Nanobody variants against a Corynebacterium sugar phosphate isomerase/epimerase

Target, sugar phosphate isomerase/epimerase from Corynebacterium: MNIILSGTFTTRQDFFTLLGRAVWGVERSAPTNLDGMVDLIRESGLSSITVTGSWQVDTLDSERIEEVCDDLDVALKLNF

Starting nanobody, numbered sequentially along the chain: QVQLQESGGGLVQTGGSLRLSCKASGRTFSIKAMAWSRQAPGKQREFVASILLETGSTYYSGSVKGRFTVSRDNAKETVYLQMNDLKPEDSAVYYCAAHDVIIITENPNVATYWGRGTQVTVSS

Here is the predicted structure of the unmutated complex.
Amino acid sequence: MNIILSGTFTTRQDFFTLLGRAVWGVERSAPTNLDGMVDLIRESGLSSITVTGSWQVDTLDSERIEEVCDDLDVALKLNF
Amino acid sequence: QVQLQESGGGLVQTGGSLRLSCKASGRTFSIKAMAWSRQAPGKQREFVASILLETGSTYYSGSVKGRFTVSRDNAKETVYLQMNDLKPEDSAVYYCAAHDVIIITENPNVATYWGRGTQVTVSS
């Protein structure tokens, strides 16, 4: 499963909200923390996440998101 | 809020072509993406193709890539699905869907609006 998310991402929750919408759909609440993101990836067959638009998530949260993706073999592309 | 109406379905021979249309009406400027899904009897609804309305970027399922083309006419608030080299396994009800986020995903549950569907039957 490969997804593309586009928007202005100022917090990690902005990312989790679109990720949840793309993978769990409109009826299930999005993840609210990194453990929820891990659960989302493990429940799905995600292979890649491409993020376009504007990524303004702080450095620490960005690194943690990248680490989760790396650990679970998901290709994360934060560029356009 | 938003209504979607599919048209263009019908009966076609294997190897033939059909073009589906989906017209959006209502509060349509909130719509960021539109998609096609299909459902054959006894099977789950599956993703076919999607298009981002602002950029025209497209995405296809592996089963239709190279045979199907999704396109848009934003002035008519319509998306199209051109289906070429049709096979009996393409027989299904084809649904138009739409959502208000700029997301490309194979998960049909991203959609908030659905059409009523149009039947496509491919004879062998």

All structures and binding outcomes here are computed predictions, not measurements.

1. What is the predicted verdict on I103Y: tighter, looser or the same binding? Result: Much looser. In the binder's CDR3 loop, Ile103 nestles against target Leu5, Leu18, Arg21 and Ala22. Tyrosine adds a hydrogen bond to the Arg21 backbone but leaves both leucines, and binder Asn109 and Val110 lose their contacts. Binder Glu106 gains bonds to target Asn2, apparently too little to offset a poor fit in this largely nonpolar patch. The starting design remains the incumbent.

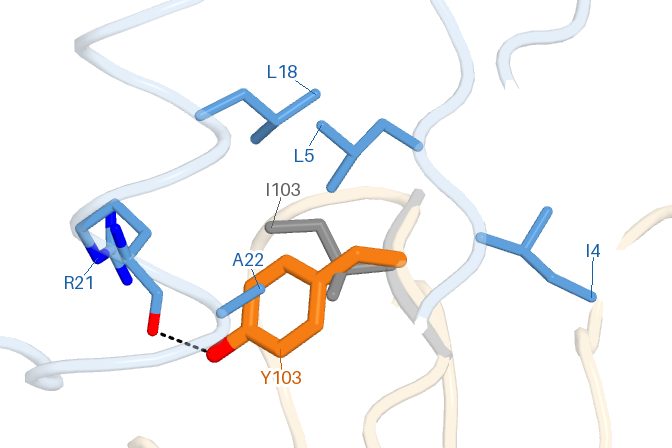
I103Y, with the old side chain in gray, the new one in orange, and target residues including Leu5, Leu18, Arg21 and Ala22 in blue. Each close-up shows one of several predicted models, with close polar atoms joined by dashes; the text goes by what most predictions agree on, which may be fewer bonds.

2. Would A111L be a gain or a loss for predicted binding? Result: A large loss. Ala111 in CDR3 only grazes target Val26, and with leucine the binder cannot be placed reliably. The loop may need a small residue here, but that faint contact does not explain the loss.

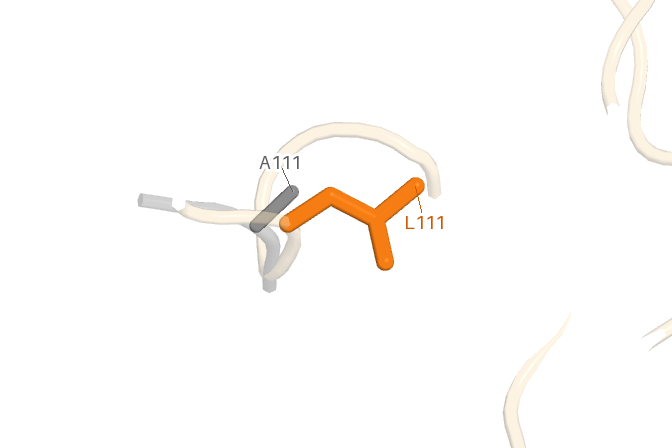
A111L, with no target residue near enough to be drawn.

3. What's the computed binding verdict on I104M? Result: Indifferent, with no real change. Ile104 in CDR3 lies against target strand residue Ile4, and their backbones share a hydrogen bond. Methionine, also nonpolar, preserves both interactions. The incumbent keeps isoleucine.

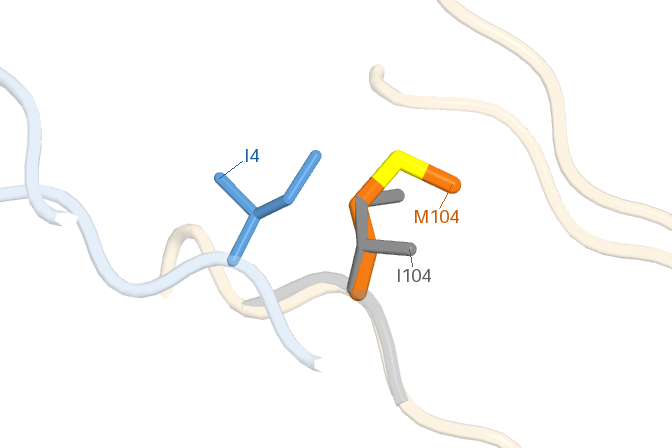
I104M beside target Ile4.

4. What is the expected binding outcome of N107D? Result: Probably greatly diminished binding. Asn107 in CDR3 hydrogen-bonds to the backbone of target Val23, whereas the variant has no dependable bound position. Aspartate is similar in shape but trades the amide's hydrogen-bond donor for a negative charge, which would suit a backbone carbonyl poorly.

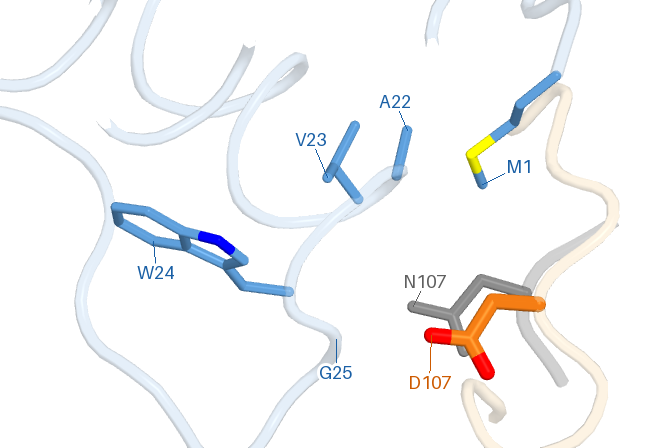
N107D, laid onto the incumbent's pose, near target Met1, Ala22, Val23, Trp24 and Gly25.

5. Is T105F predicted to bind tighter, looser or the same? Result: Much looser. Thr105 in CDR3 touches target helix residue Ala22 and hydrogen-bonds to its backbone. A phenylalanine side chain cannot make that bond and needs far more room. Either could be responsible, but the variant's placement is too uncertain to tell.

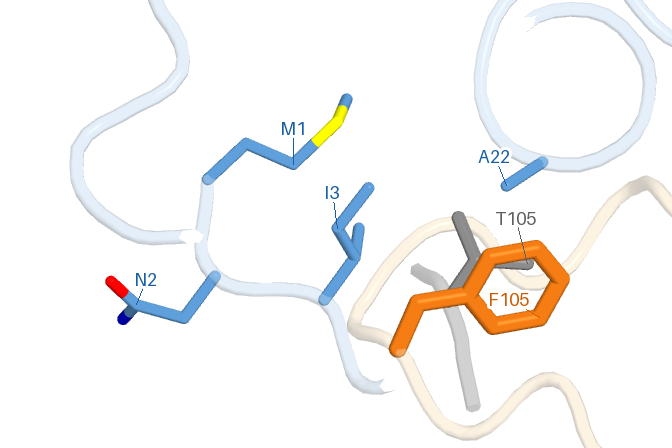
T105F with target Met1, Asn2, Ile3 and Ala22.

6. Would V110K be a gain or a loss for modelled binding? Result: A large loss. Val110 in CDR3 rests on target Arg21 and bonds to it through its own backbone. No convincing complex emerges with lysine, plausibly because it brings a long, positively charged side chain next to the positive arginine.

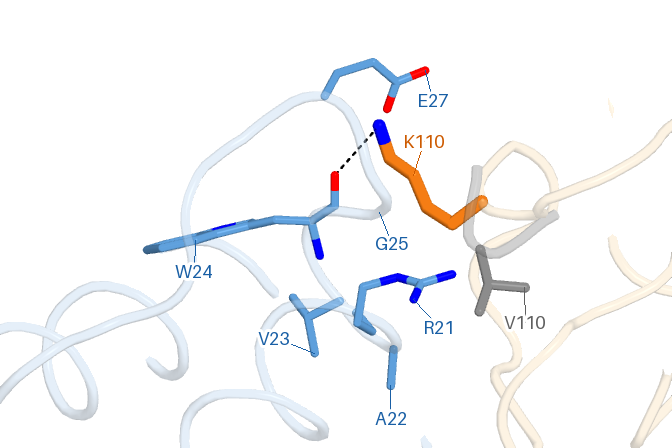
V110K with target Arg21 through Gly25, and Glu27.

7. What's the predicted verdict on I102P? Result: Favorable, with stronger binding. Ile102 in CDR3 contacts target Ser6 and pairs with its backbone. Proline keeps both interactions and also reaches target Leu18, while binder Tyr59 gains packing and a hydrogen bond with target Asn2. The proline ring may steady the loop while leaving its carbonyl free to accept a hydrogen bond. This variant becomes the incumbent.

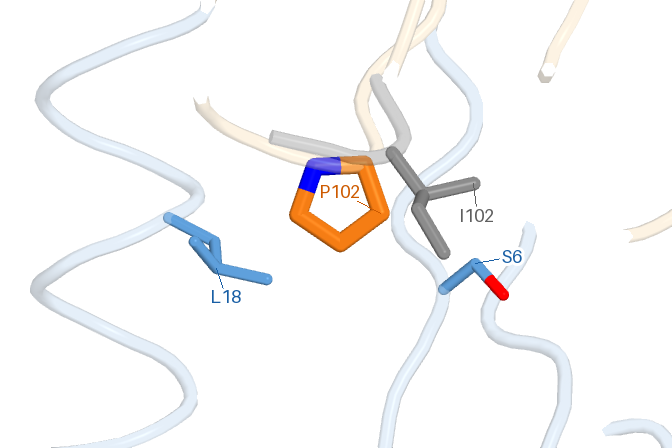
I102P with target Ser6 and Leu18.

8. What binding outcome is expected of D100Y? Result: Probably greatly diminished binding. Asp100 in CDR3 forms a salt bridge with target Arg21. Uncharged tyrosine finds no lasting contact, and the backbone of binder Val110 also loses its bond to that arginine. This suggests that Arg21 needs an acidic partner.

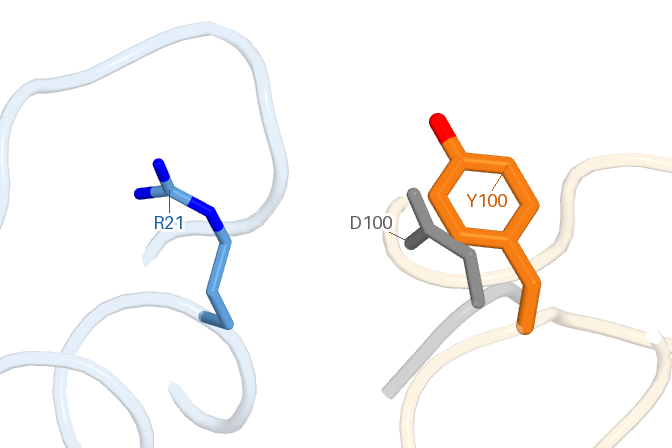
D100Y with target Arg21.

9. Give a predicted verdict on S57I: tighter, looser or the same binding? Result: Tighter. Ser57 in the CDR2 loop makes no consistent contact with the target. The larger, nonpolar isoleucine reaches target strand residue Thr52, probably burying extra surface outside CDR3. S57I joins I102P in the incumbent.

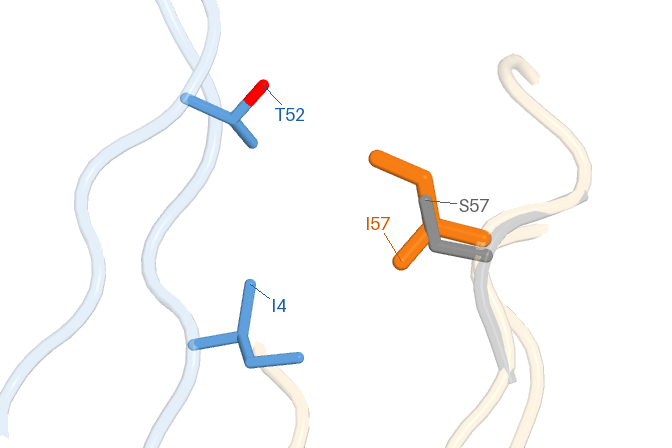
S57I with target Ile4 and Thr52.

10. Would I103K be a gain or a loss for computed binding? Result: A large loss. Lysine replaces the isoleucine that sits against target Leu5, Leu18, Arg21 and Ala22, and the binder's position becomes uncertain. A positive charge among leucines and beside an arginine is likely costly. Together with I103Y, this points to a need for a compact, nonpolar side chain.

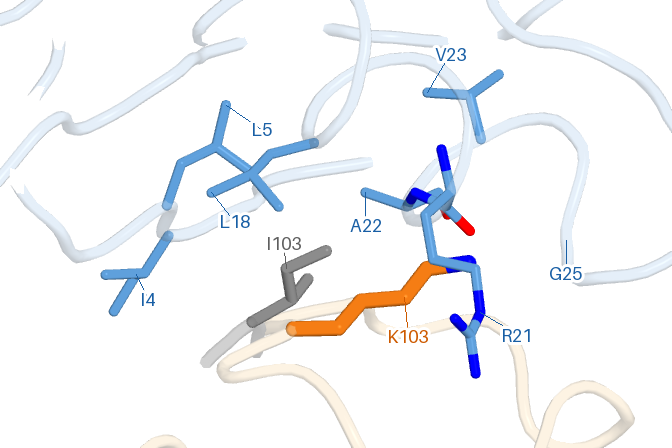
I103K, laid onto the incumbent's pose, with target residues including Leu5, Leu18, Arg21 and Ala22.

11. What's the modelled binding verdict on T105W? Result: Unfavorable, with much weaker binding. Tryptophan spreads across target Met1, Ile3, Ala22, Val23 and Leu46, but gives up threonine's hydrogen bond to Ala22. Binder Tyr59 and Glu106 gain strand contacts, while binder Ile103 slips off target Arg21 and binder Asn107 and Asn109 lose hydrogen bonds. As with phenylalanine, a bulky ring seems a poor substitute for a small polar side chain, however much it touches.

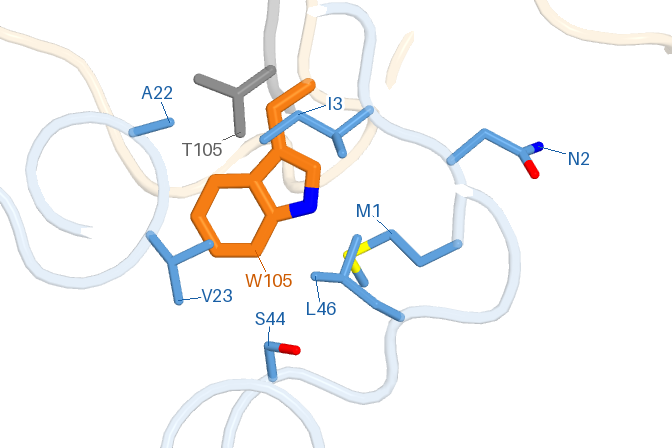
T105W with target residues including Met1, Ile3, Ala22, Val23 and Leu46.

12. What is the expected outcome of I104M in the S57I/I102P incumbent? Result: Probably diminished binding. Methionine again keeps the packing and backbone bond with target Ile4, which binder Tyr59 now touches too. However, binder Asn109 loses its backbone bond to target Val26. The local contacts do not explain the decline, but a previously neutral mutation can evidently fare differently in a new background.

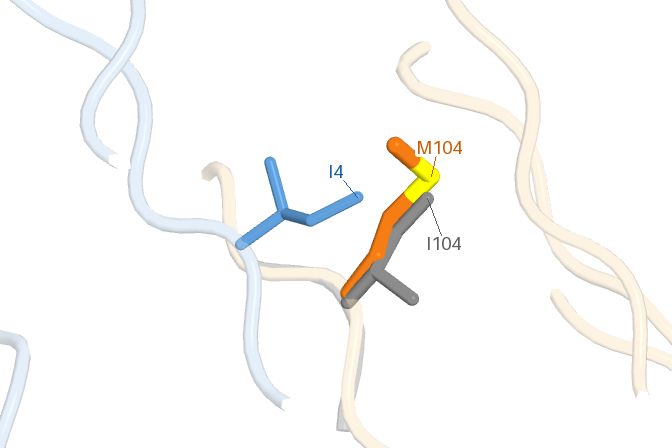
I104M alongside target Ile4.

13. Is T112D predicted to bind tighter, looser or the same? Result: Tighter. Thr112 in CDR3 only brushes target Arg21 and Val26, whereas aspartate takes over the salt bridge with Arg21 from binder Asp100. Binder Asn109 and Val110 lose their backbone hydrogen bonds. In exchange, binder Tyr59 meets target Ile4, and binder Glu106 gains contact with target Met1 and backbone pairing with target Asn2. The relocated bridge may let the binder sit better along the strand. The incumbent becomes S57I/I102P/T112D.

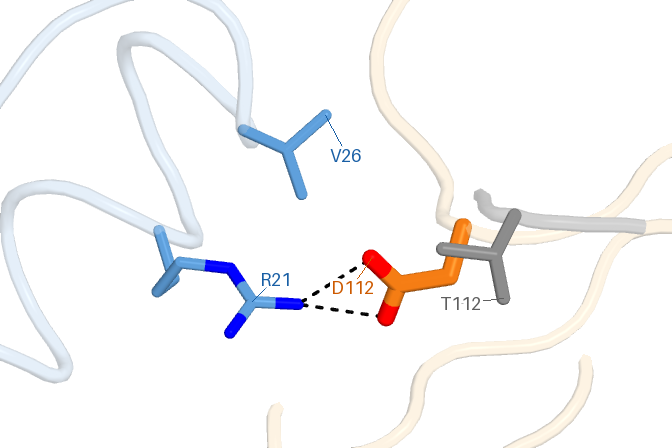
T112D with target Arg21 and Val26.

14. Would I104Y be a gain or a loss for predicted binding? Result: A large loss. Tyrosine retains the packing and backbone bond with target Ile4 and extends to Asn2 and Ile3. Yet binder Ile57 leaves target Thr52, and binder Tyr59 loses its hydrogen bond to target Asn2. The ring may crowd CDR2 away, which would fit the milder effects of flexible methionine.

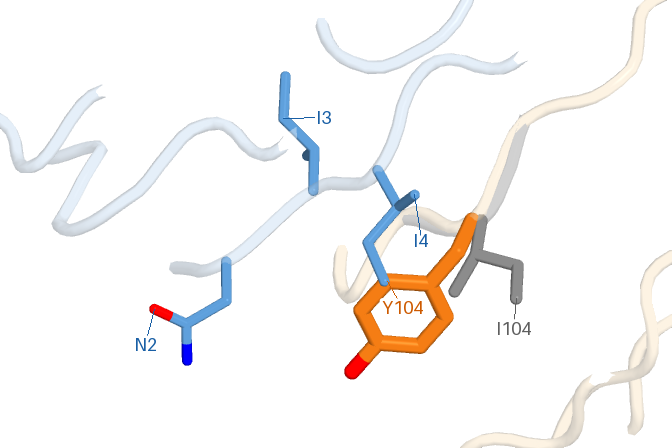
I104Y with target Asn2, Ile3 and Ile4.

15. What's the computed verdict on D112E? Result: Unfavorable, with weaker binding. Glutamate keeps the charge but is one carbon longer, and it hardly contacts target Arg21. The salt bridge returns to binder Asp100, while binder Glu106 loses its hold on target Met1 and the Asn2 backbone. The position of the charge appears to matter as well as its sign.

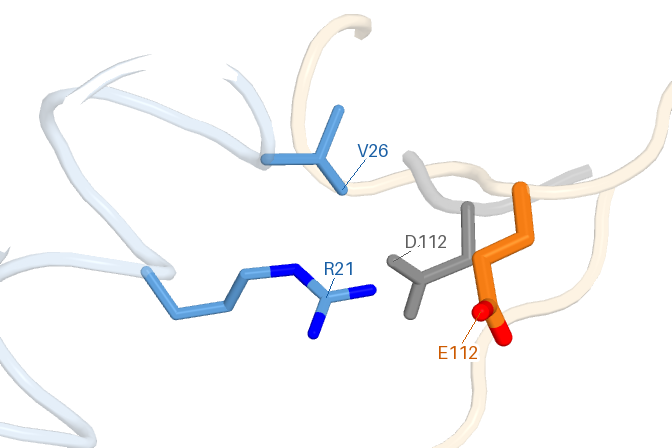
D112E with target Arg21 and Val26.

16. What is the expected binding outcome of E106V? Result: Probably greatly diminished binding. Glu106 in CDR3 lies against target Met1 and Asn2, pairs backbones with Asn2, and makes further hydrogen bonds to that residue's backbone and side chain. Valine keeps the packing and pairing but cannot supply those further bonds, which likely accounts for the loss.

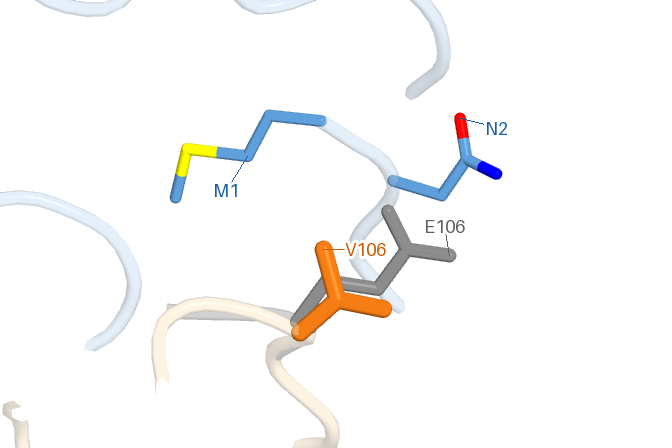
E106V with target Met1 and Asn2.

17. Give a predicted verdict on Y59F: tighter, looser or the same binding? Result: About the same. Tyr59 in CDR2 hydrogen-bonds to target Asn2 and leans on target Ile4. Phenylalanine loses the bond but rests against both residues, while binder Glu106 loses contact with target Met1. The hydroxyl seems dispensable when the ring stays. The incumbent keeps tyrosine.

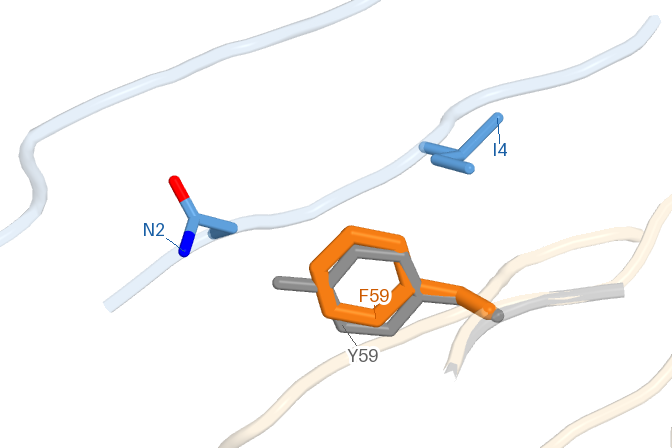
Y59F with target Asn2 and Ile4.

The best design overall is S57I/I102P/T112D, which has a confidently modelled interface and is predicted to bind far better than the start.

Its sequence: QVQLQESGGGLVQTGGSLRLSCKASGRTFSIKAMAWSRQAPGKQREFVASILLETGITYYSGSVKGRFTVSRDNAKETVYLQMNDLKPEDSAVYYCAAHDVPIITENPNVADYWGRGTQVTVSS

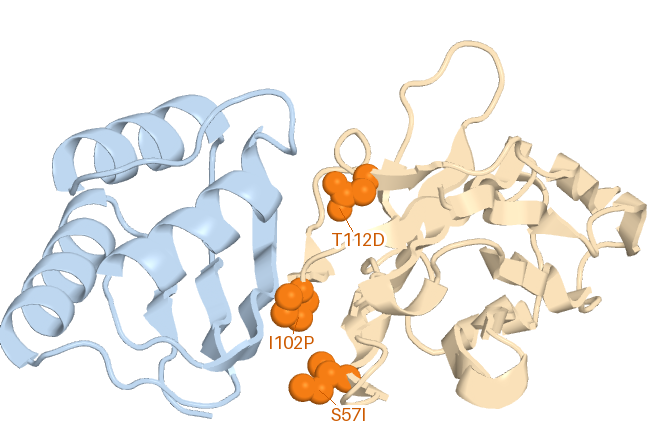
The final complex, with the target in pale blue, the binder in pale orange and the side chains changed by S57I/I102P/T112D as orange spheres.

The predictions favor a binder whose CDR3 pairs its backbone with the target's first strand, joining binder Pro102, Ile104 and Glu106 to target Ser6, Ile4 and Asn2, respectively. Compact nonpolar side chains suit the packing sites: binder Val101, Pro102 and Ile103 around target Leu18, binder Ile104 on target Ile4, and binder Ile57 on target Thr52. Either tyrosine or phenylalanine serves at binder position 59.

They also favor hydrogen-bonding side chains at binder Thr105, Glu106 and Asn107, and an acidic partner for target Arg21, best supplied here by binder Asp112 with Asp100 retained. On the binder, they argue against aromatic rings at positions 103 to 105, lysine at 103 or 110, valine at 106, aspartate at 107, leucine at 111, the longer glutamate at 112, and removing the acid that bridges to the target's arginine.